Target, a P-II family nitrogen regulator from Caldisericota: MAYLLVVVLNKTEKINRILERFIEVDVRGATIIDSIGMGRTLEPEVSTFSTLLEIFNVGSGRYPENKTIFTVIKEEKTLREAQRVVKEELNDFKEPGTGIMFVVPVIDFVGLAPSLEEEKKAIEEKRKIEKII

Starting binder, a nanobody: EVQLVESGGGVVQPGGSLRLSCAASGFPLRFFNNYWYRQAAGIERELIAAIGARGTTDYVDSVKGRFTISRDNSENTMYLQMNSLRAEDTGLYYCATEMYLNQFQRIDYWGQGTLVTVSS

Predicted complex (target, then binder):
Amino acid sequence: MAYLLVVVLNKTEKINRILERFIEVDVRGATIIDSIGMGRTLEPEVSTFSTLLEIFNVGSGRYPENKTIFTVIKEEKTLREAQRVVKEELNDFKEPGTGIMFVVPVIDFVGLAPSLEEEKKAIEEKRKIEKII
Amino acid sequence: EVQLVESGGGVVQPGGSLRLSCAASGFPLRFFNNYWYRQAAGIERELIAAIGARGTTDYVDSVKGRFTISRDNSENTMYLQMNSLRAEDTGLYYCATEMYLNQFQRIDYWGQGTLVTVSS
């Protein structure tokens, strides 16, 4: 079983610092997407089709209001360290409107890139199996 | 431009010491896993030492106790201190860095190598 860590936040200036600290705790990558909150789409100026297009197309300088970071984490220890990092950078989410963080169990996954060290160990184990057979 | 440049290789007698340097430009070494590899004639390139973003080190058994990997983040340079050198340590030494663009794409950067010859 693995874990999907998801962080939705308004303080986009914190993104780079969070990502740097993720690397330090062995989170080897993440995906960041632009997102918009439901309330923004319901404001009178935003509820029209052309207004929504302006928000996403940077018309008149408007930008998506928040970012969503997600990453698949294989080990619980790494997950706990990643959660700690996010809480520390976002002041434990104490300020209203800071964002949310949640974890989803991942039943199965494919495509995560191994490290160079992990590739070397896999090759060595394959060679041991071939020698036995 | 991303570059890794090794230096410090040379000819040394058995039992001697050398210190290899790997200077990085275009990116900070401290955020990535960094490695030393070596390649002897007729053998595939082998990993010999690793240093992670947190400074954790690891070594293959054949060099443990003799080689020390280190990193100076202020100089953006990684080192390999090689002591008690043996003829079997002769080879071309490479530094490498792995960078993850995302969770499914890893890009590997390699230096050109520096030659170490251990002979009497």

The site combines the target's loop from G111 to S115, the helix after it carrying L116, E117 and E119, and a second stretch from E20 to A30. Numbering runs sequentially along each chain rather than by an antibody scheme.

The binder's CDR3 makes most of the contacts. Its E98, Y100 and R106 hydrogen-bond to the target backbone from P114 to L116, while its Q103 reaches the target strand at T71 and V72. CDR1, CDR2 and the framework meet the helices.

All structures here are models, and computation rather than experiment says whether a mutation strengthens binding, weakens it or leaves it alone. Each variant is built on and compared with the best design so far, called the reference.

## Variant 1

What does G52K + D108V do, when G52 in CDR2 has no stable contact and D108 in CDR3 lies against target L116?

The calculation favors the pair, which becomes the reference. K52 forms a salt bridge with target E117 and V108 keeps the contact with L116, while binder R54 leaves target E24. Either mutation could help: one supplies a complementary charge, and the other removes a charge from beside a hydrophobic side chain.

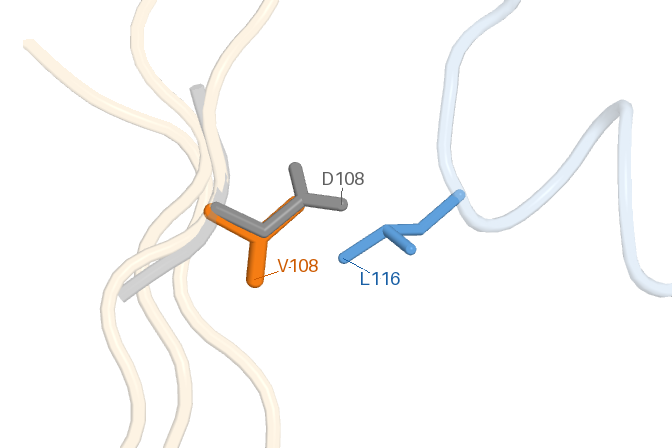
D108V beside target L116, with the old side chain in gray, the new one in orange and the target in blue. Here and below, any dashes link polar atoms that lie close in one sampled model; the text follows the consensus of the predictions, so the two can differ.

## Variant 2

K52 now pairs with target E117, and F104 in CDR3 only grazes target G111 and A113. How does K52T + F104Y fare?

It is disfavored, and the reference stands. T52 finds no lasting partner, binder L47 also loses E117, and Y104 remains as peripheral as the phenylalanine. The missing salt bridge is the likeliest cause, since threonine is short and uncharged.

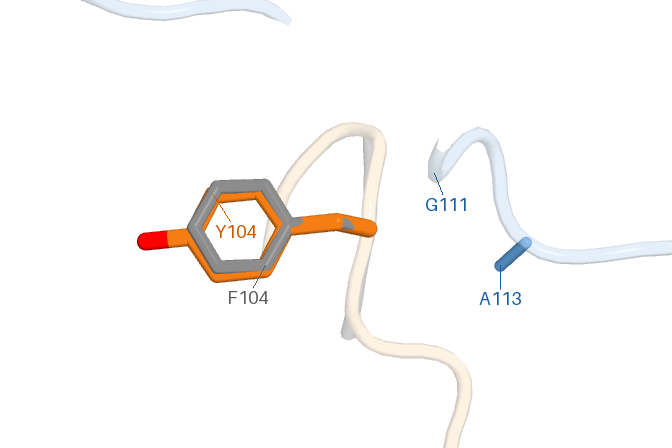
F104Y beside target G111 and A113.

## Variant 3

What follows from F31L + R54G, with F31 in CDR1 resting on target E20 and I23, and R54 in CDR2 just brushing target E24, D26 and E81?

This variant is favored by the calculation, and both mutations are carried forward. L31 keeps the E20 contact, G54 skims E24, and binder A53 settles against I23. The salt bridge from binder E44 to target R127 is lost. Trimming two large side chains may let CDR2 sit closer to the helix, though their contributions cannot be separated.

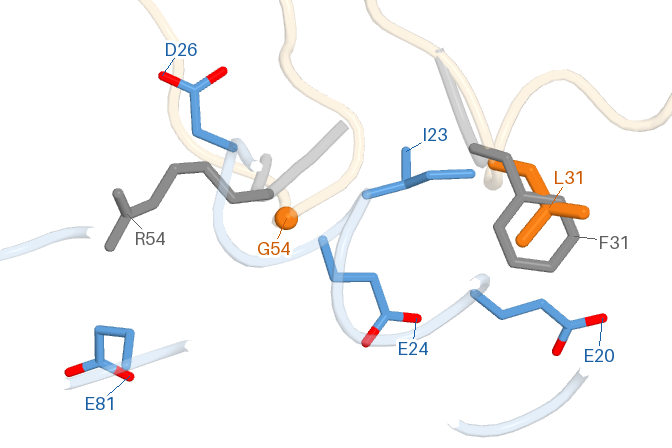
F31L + R54G with target E20, I23, E24, D26 and E81.

## Variant 4

G54 hardly meets target E24, whereas Y100 in CDR3 lies against target R28 and A113 and hydrogen-bonds to the backbone of P114 and S115. What happens with G54N + Y100L?

The calculation strongly disfavors it. L100 retains only R28, and N54 makes glancing contacts. Elsewhere, binder E44 regains target R127 and binder A50 meets target E117, but binder Y37 loses target L116. Leucine has neither ring nor hydroxyl, so the lost hold on the target loop probably dominates.

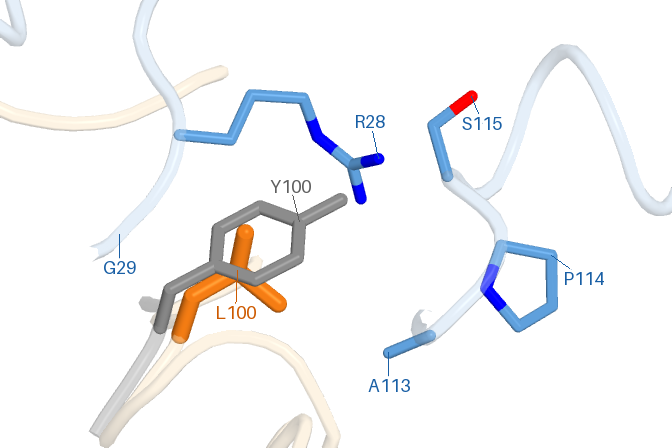
Y100L among target R28, G29, A113, P114 and S115.

## Variant 5

Q103 in CDR3 fits against target G29, T71, V72 and L112, with hydrogen bonds to T71 and the backbone of V72 and A113. With G54 still at the margin, how does G54N + Q103P compare?

It comes out disfavored. P103 touches target G29 and A30 and keeps the backbone-to-backbone bond with A113, but no longer reaches the strand. N54 remains marginal, which points to the loss of glutamine's long, polar side chain as the likely cost.

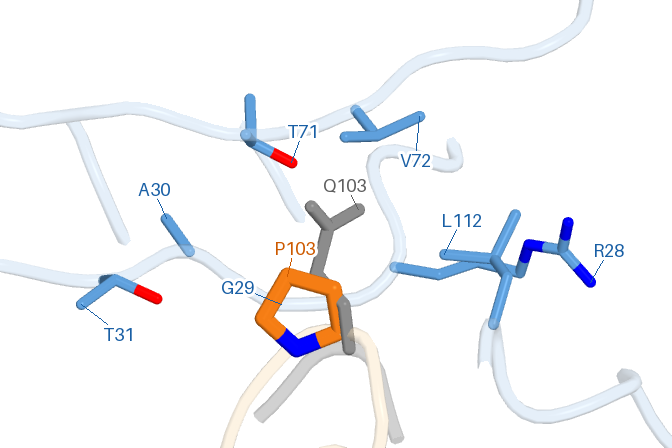
Q103P with target R28 to T31, T71, V72 and L112.

## Variant 6

What comes of A53H + Q105F, given that A53 in CDR2 sits against target I23 and Q105 in CDR3 only skims target A113?

The pair is strongly disfavored. H53 trades I23 for a hydrogen bond to target D26, and binder L31 loses target E20. F105 stays peripheral, while binder Y100 adds a bond to the A113 backbone. The histidine ring may be too bulky for the place where alanine fits, although F105 could share the blame.

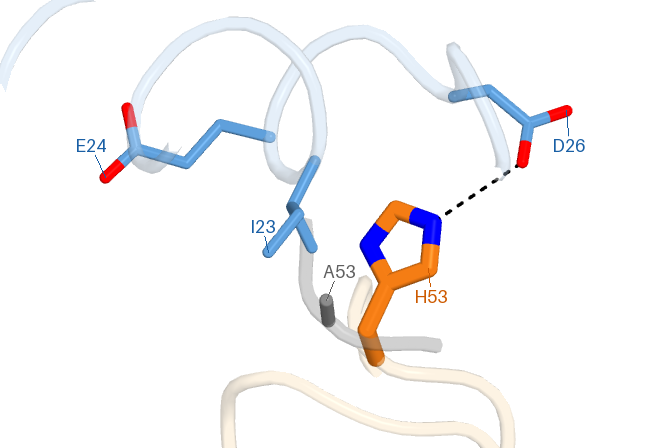
A53H near target I23, E24 and D26.

## Variant 7

Y35 in CDR1 lies against target L116 and E117, and A53 against target I23. Where does Y35F + A53K lead?

The calculation disfavors it by a wide margin. Yet F35 keeps both contacts, and K53 touches I23 and E24 of the target and forms a salt bridge with D26. Binder L31 gains E24, while binder L47 loses E117. These contacts do not explain the result; crowding at position 53 is one possibility.

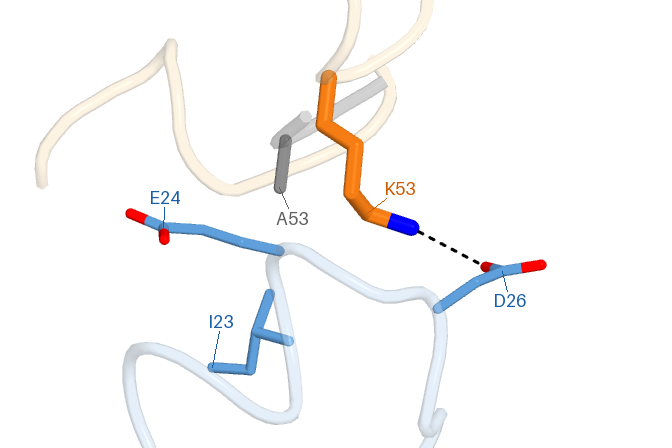
A53K near target I23, E24 and D26.

## Variant 8

How does Y100H + F104N turn out, when Y100 spans target R28 and the loop from A113 to S115, and F104 only brushes target G111 and A113?

This variant is disfavored. H100 keeps R28 but loses A113 and the backbone hydrogen bonds, while N104 remains at the edge. Histidine is aromatic and polar, but probably too short to reach where the tyrosine hydroxyl does.

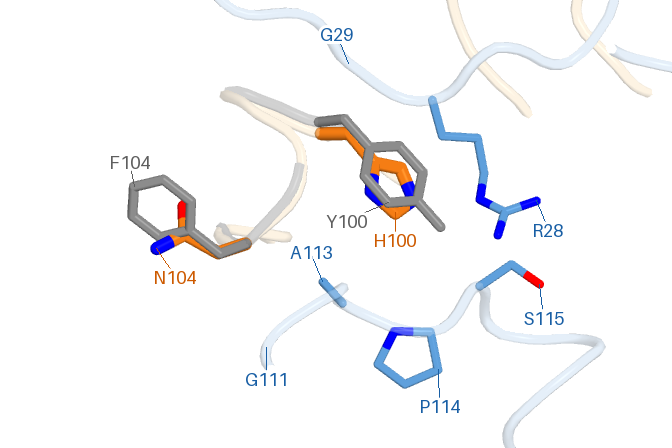
Y100H + F104N with target R28, G29, G111 and A113 to S115.

## Variant 9

L31 leans on target E20, and Q103 hydrogen-bonds to the target strand at T71 and V72. What is the effect of L31R + Q103I?

The combination is heavily disfavored. R31 gains a salt bridge with E20, and binder Y100 picks up target G29. I103 contacts target A30, F70 and T71 and keeps its backbone bond to A113, but its side chain cannot hydrogen-bond. The new contacts apparently fail to repay that loss, and R31 may carry a cost of its own.

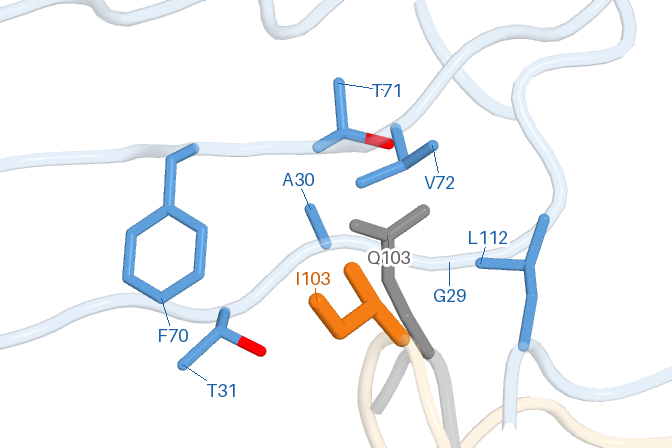
Q103I among target G29 to T31, F70 to V72 and L112.

## Variant 10

What about R30D + A53G, where R30 in CDR1 lightly touches target E20 and A53 rests on target I23?

The calculation strongly disfavors this pair. Neither new residue holds a steady contact. Glycine gives up the methyl group that meets I23, and aspartate brings negative charge toward an acidic helix, so both are plausible causes.

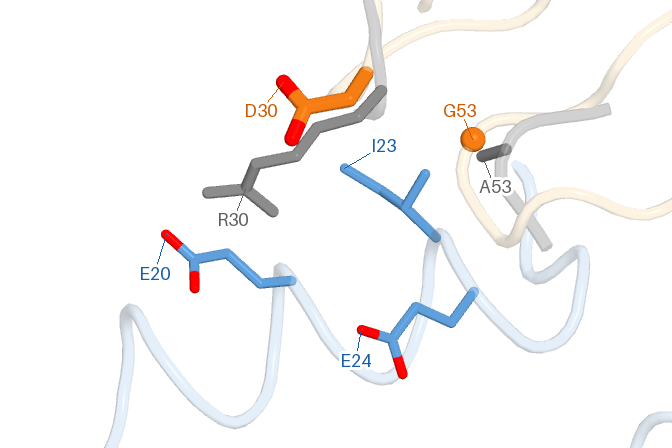
R30D + A53G with target E20, I23 and E24.

## Variant 11

E98 in CDR3 lies along target S115 and L116 and hydrogen-bonds to the L116 backbone, while F104 grazes the target loop. How does E98Y + F104Y do?

It is sharply disfavored. Y98 still touches L116 but bonds to target E119 instead, and Y104 stays marginal. Binder Y35, L47 and K52 all lose target E117, with K52 turning to target D26, and binder Q103 adds target A30 and T31. The large ring at 98 seems to shift the binder across the site.

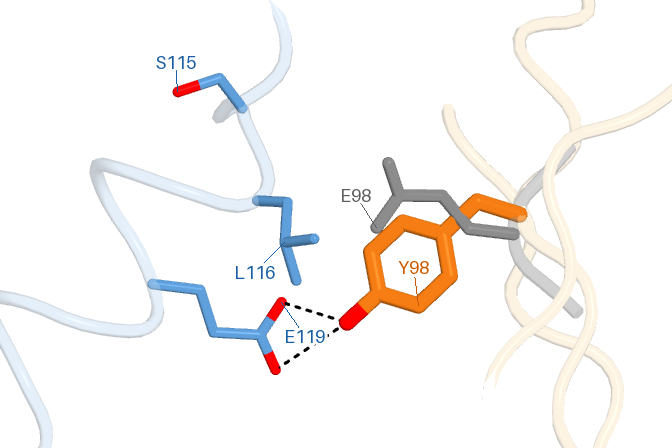
E98Y beside target S115, L116 and E119.

## Variant 12

With R30 at the fringe of target E20 and Y35 against target L116 and E117, what does R30E + Y35R bring?

The variant is strongly disfavored by the calculation. No reliable bound arrangement emerges, so new contacts cannot be described. On chemical grounds, E30 could repel E20, and R35 would put a charge against hydrophobic L116.

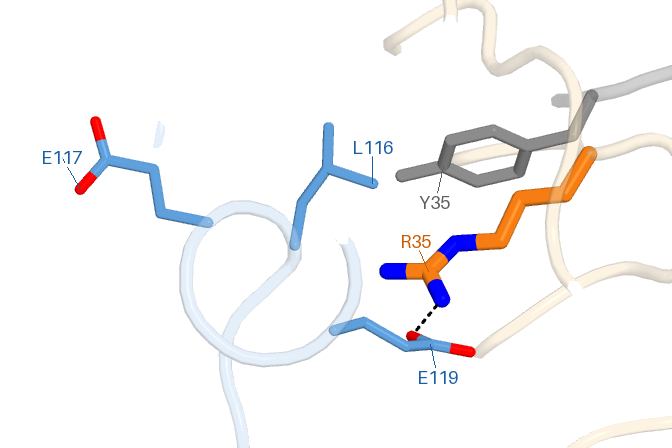
Y35R with target L116, E117 and E119.

## Variant 13

And R30K + Y35F, which replaces the same arginine near target E20 and the same tyrosine on target L116 and E117?

The calculation is essentially indifferent, so the reference stays. F35 preserves both contacts, K30 has no regular partner, and binder K52 adds a salt bridge to target D26. The hydroxyl at 35 looks dispensable, which suggests that A53K is the main liability in variant 7.

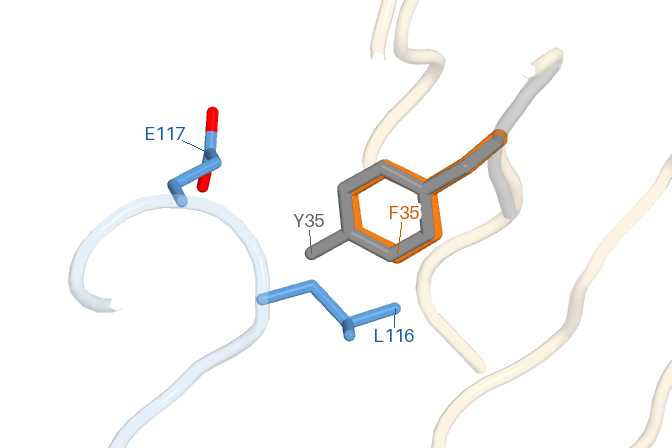
Y35F beside target L116 and E117.

## Variant 14

F32 in CDR1 scarcely reaches target I23, and V108 sits against target L116. What results from F32G + V108T?

The calculation favors it, making it the new reference. G32 has no stable contact, T108 only brushes L116, and binder Y37 also loses L116. Salt bridges appear elsewhere, from binder R30 to target E20 and from binder E44 to target R127. The mutated residues' own contacts do not explain the gain, but glycine may free CDR1 to bring R30 into place.

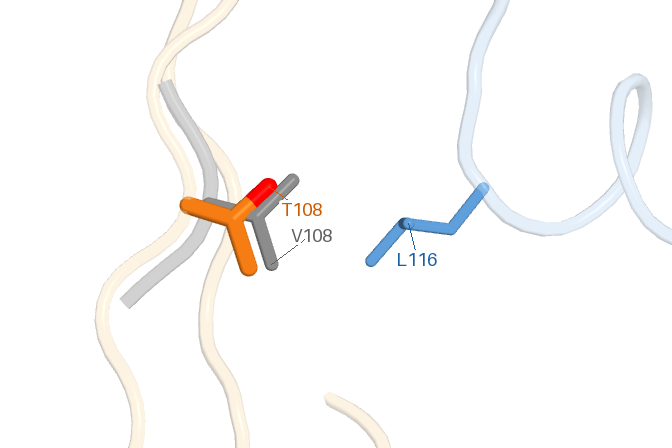
V108T beside target L116.

## Variant 15

What happens under Y100W + Q103T, given that Y100 hydrogen-bonds to target P114 and S115, and Q103 to target T71 and V72?

These mutations are strongly disfavored together. W100 lies against target R28, A113, P114 and S115 without the hydrogen bonds. T103 retains only target L112 and the backbone bond to A113. Binder L47 and E98 lose target E117 and S115, respectively. Broad contact appears to be a poor substitute for well-placed polar groups.

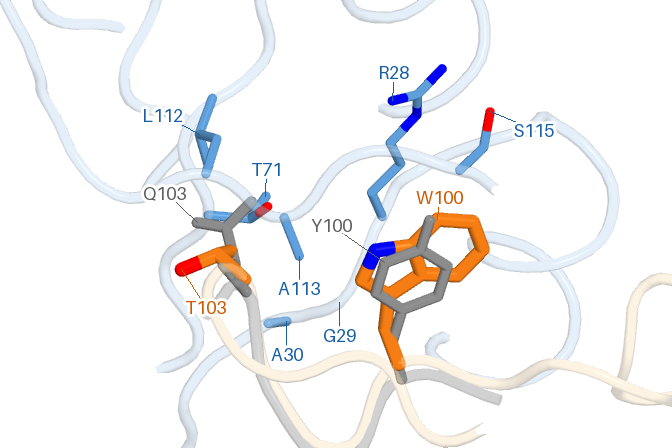
Y100W + Q103T with target R28 to A30, T71, L112, A113 and S115.

## Variant 16

R106 in CDR3 bonds to the backbone of target P114, lies along S115 and L116, and pairs with E119, while Y100 holds the same loop. How does Y100K + R106K fare?

The calculation heavily disfavors it and cannot place the binder with confidence. Lysine keeps the charge at 106 but lacks arginine's flat, multiply bonding head, and at 100 it offers no ring or hydroxyl. Either loss could be responsible.

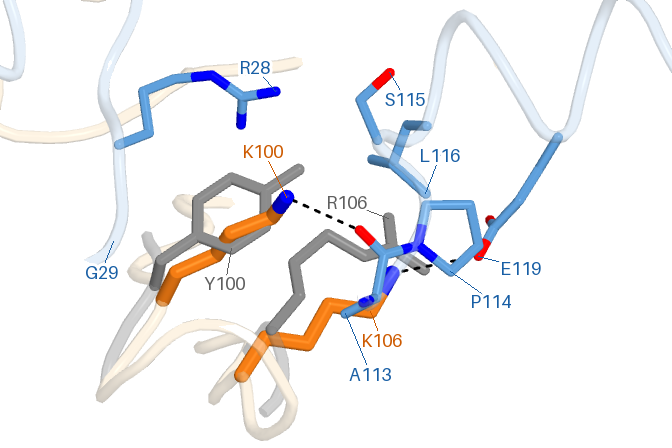
Y100K + R106K with target R28, G29, A113 to L116 and E119.

## Variant 17

What does A53Q + F104T do, with A53 against target I23 and F104 in faint contact with target G111 and A113?

It is disfavored by a large margin. Q53 touches target I23 and E24 and bonds to the I23 backbone, while T104 stays peripheral. The contacts alone do not account for this. As with histidine and lysine, extra bulk at 53 may disturb the fit, or T104 may alter the shape of CDR3.

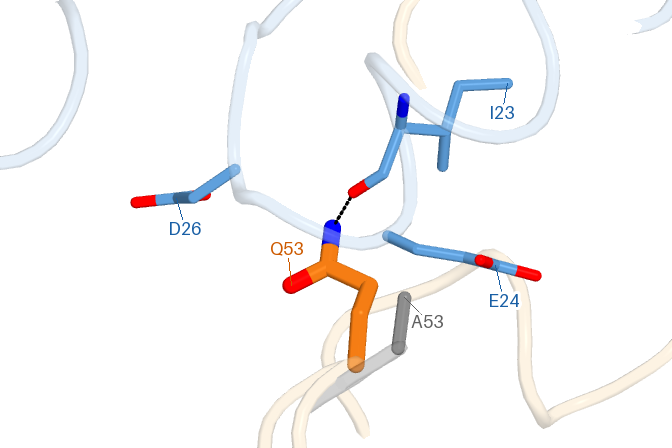
A53Q near target I23, E24 and D26.

## What the target wants

The best design overall is variant 14: EVQLVESGGGVVQPGGSLRLSCAASGFPLRLGNNYWYRQAAGIERELIAAIKAGGTTDYVDSVKGRFTISRDNSENTMYLQMNSLRAEDTGLYYCATEMYLNQFQRITYWGQGTLVTVSS

It carries F31L + F32G + G52K + R54G + D108T. The calculation strongly favors it over the start, and its interface is predicted with confidence.

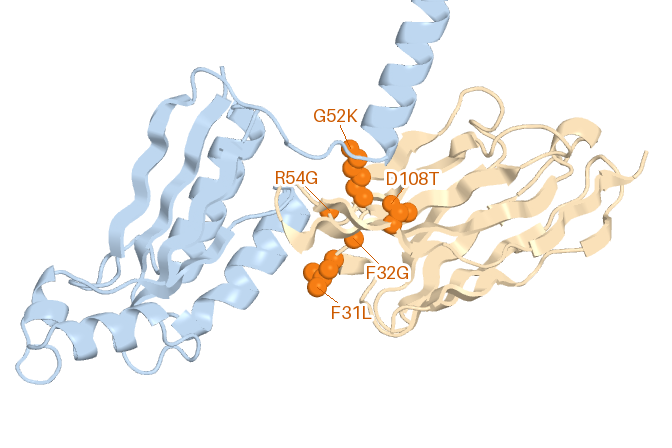
The whole final complex, with the target in pale blue, the binder in pale orange and the side chains that differ from the start as orange spheres.

Above all, the predictions favor a CDR3 that hydrogen-bonds to the target backbone. That means glutamate at 98 for target L116, tyrosine at 100 for P114 and S115, glutamine at 103 for the strand at T71 and V72, and arginine at 106 for P114, with a salt bridge to E119. Every variant that alters one of these is disfavored, although mutations come in pairs and individual roles remain inferences.

Around that core, the predictions favor positive charge at binder positions 52 and 30, facing target E117 and E20. They also favor an aromatic ring at 35 against target L116, an uncharged residue at 108, and alanine at 53 against target I23. Leucine at 31 and glycine at 32 and 54 appear to suit the approach to that same helix.

The changes to avoid, by these predictions, are acidic residues at 30, arginine at 35, anything larger or smaller than alanine at 53, and any new salt bridge or hydrophobic contact that comes at the price of the CDR3 hydrogen bonds.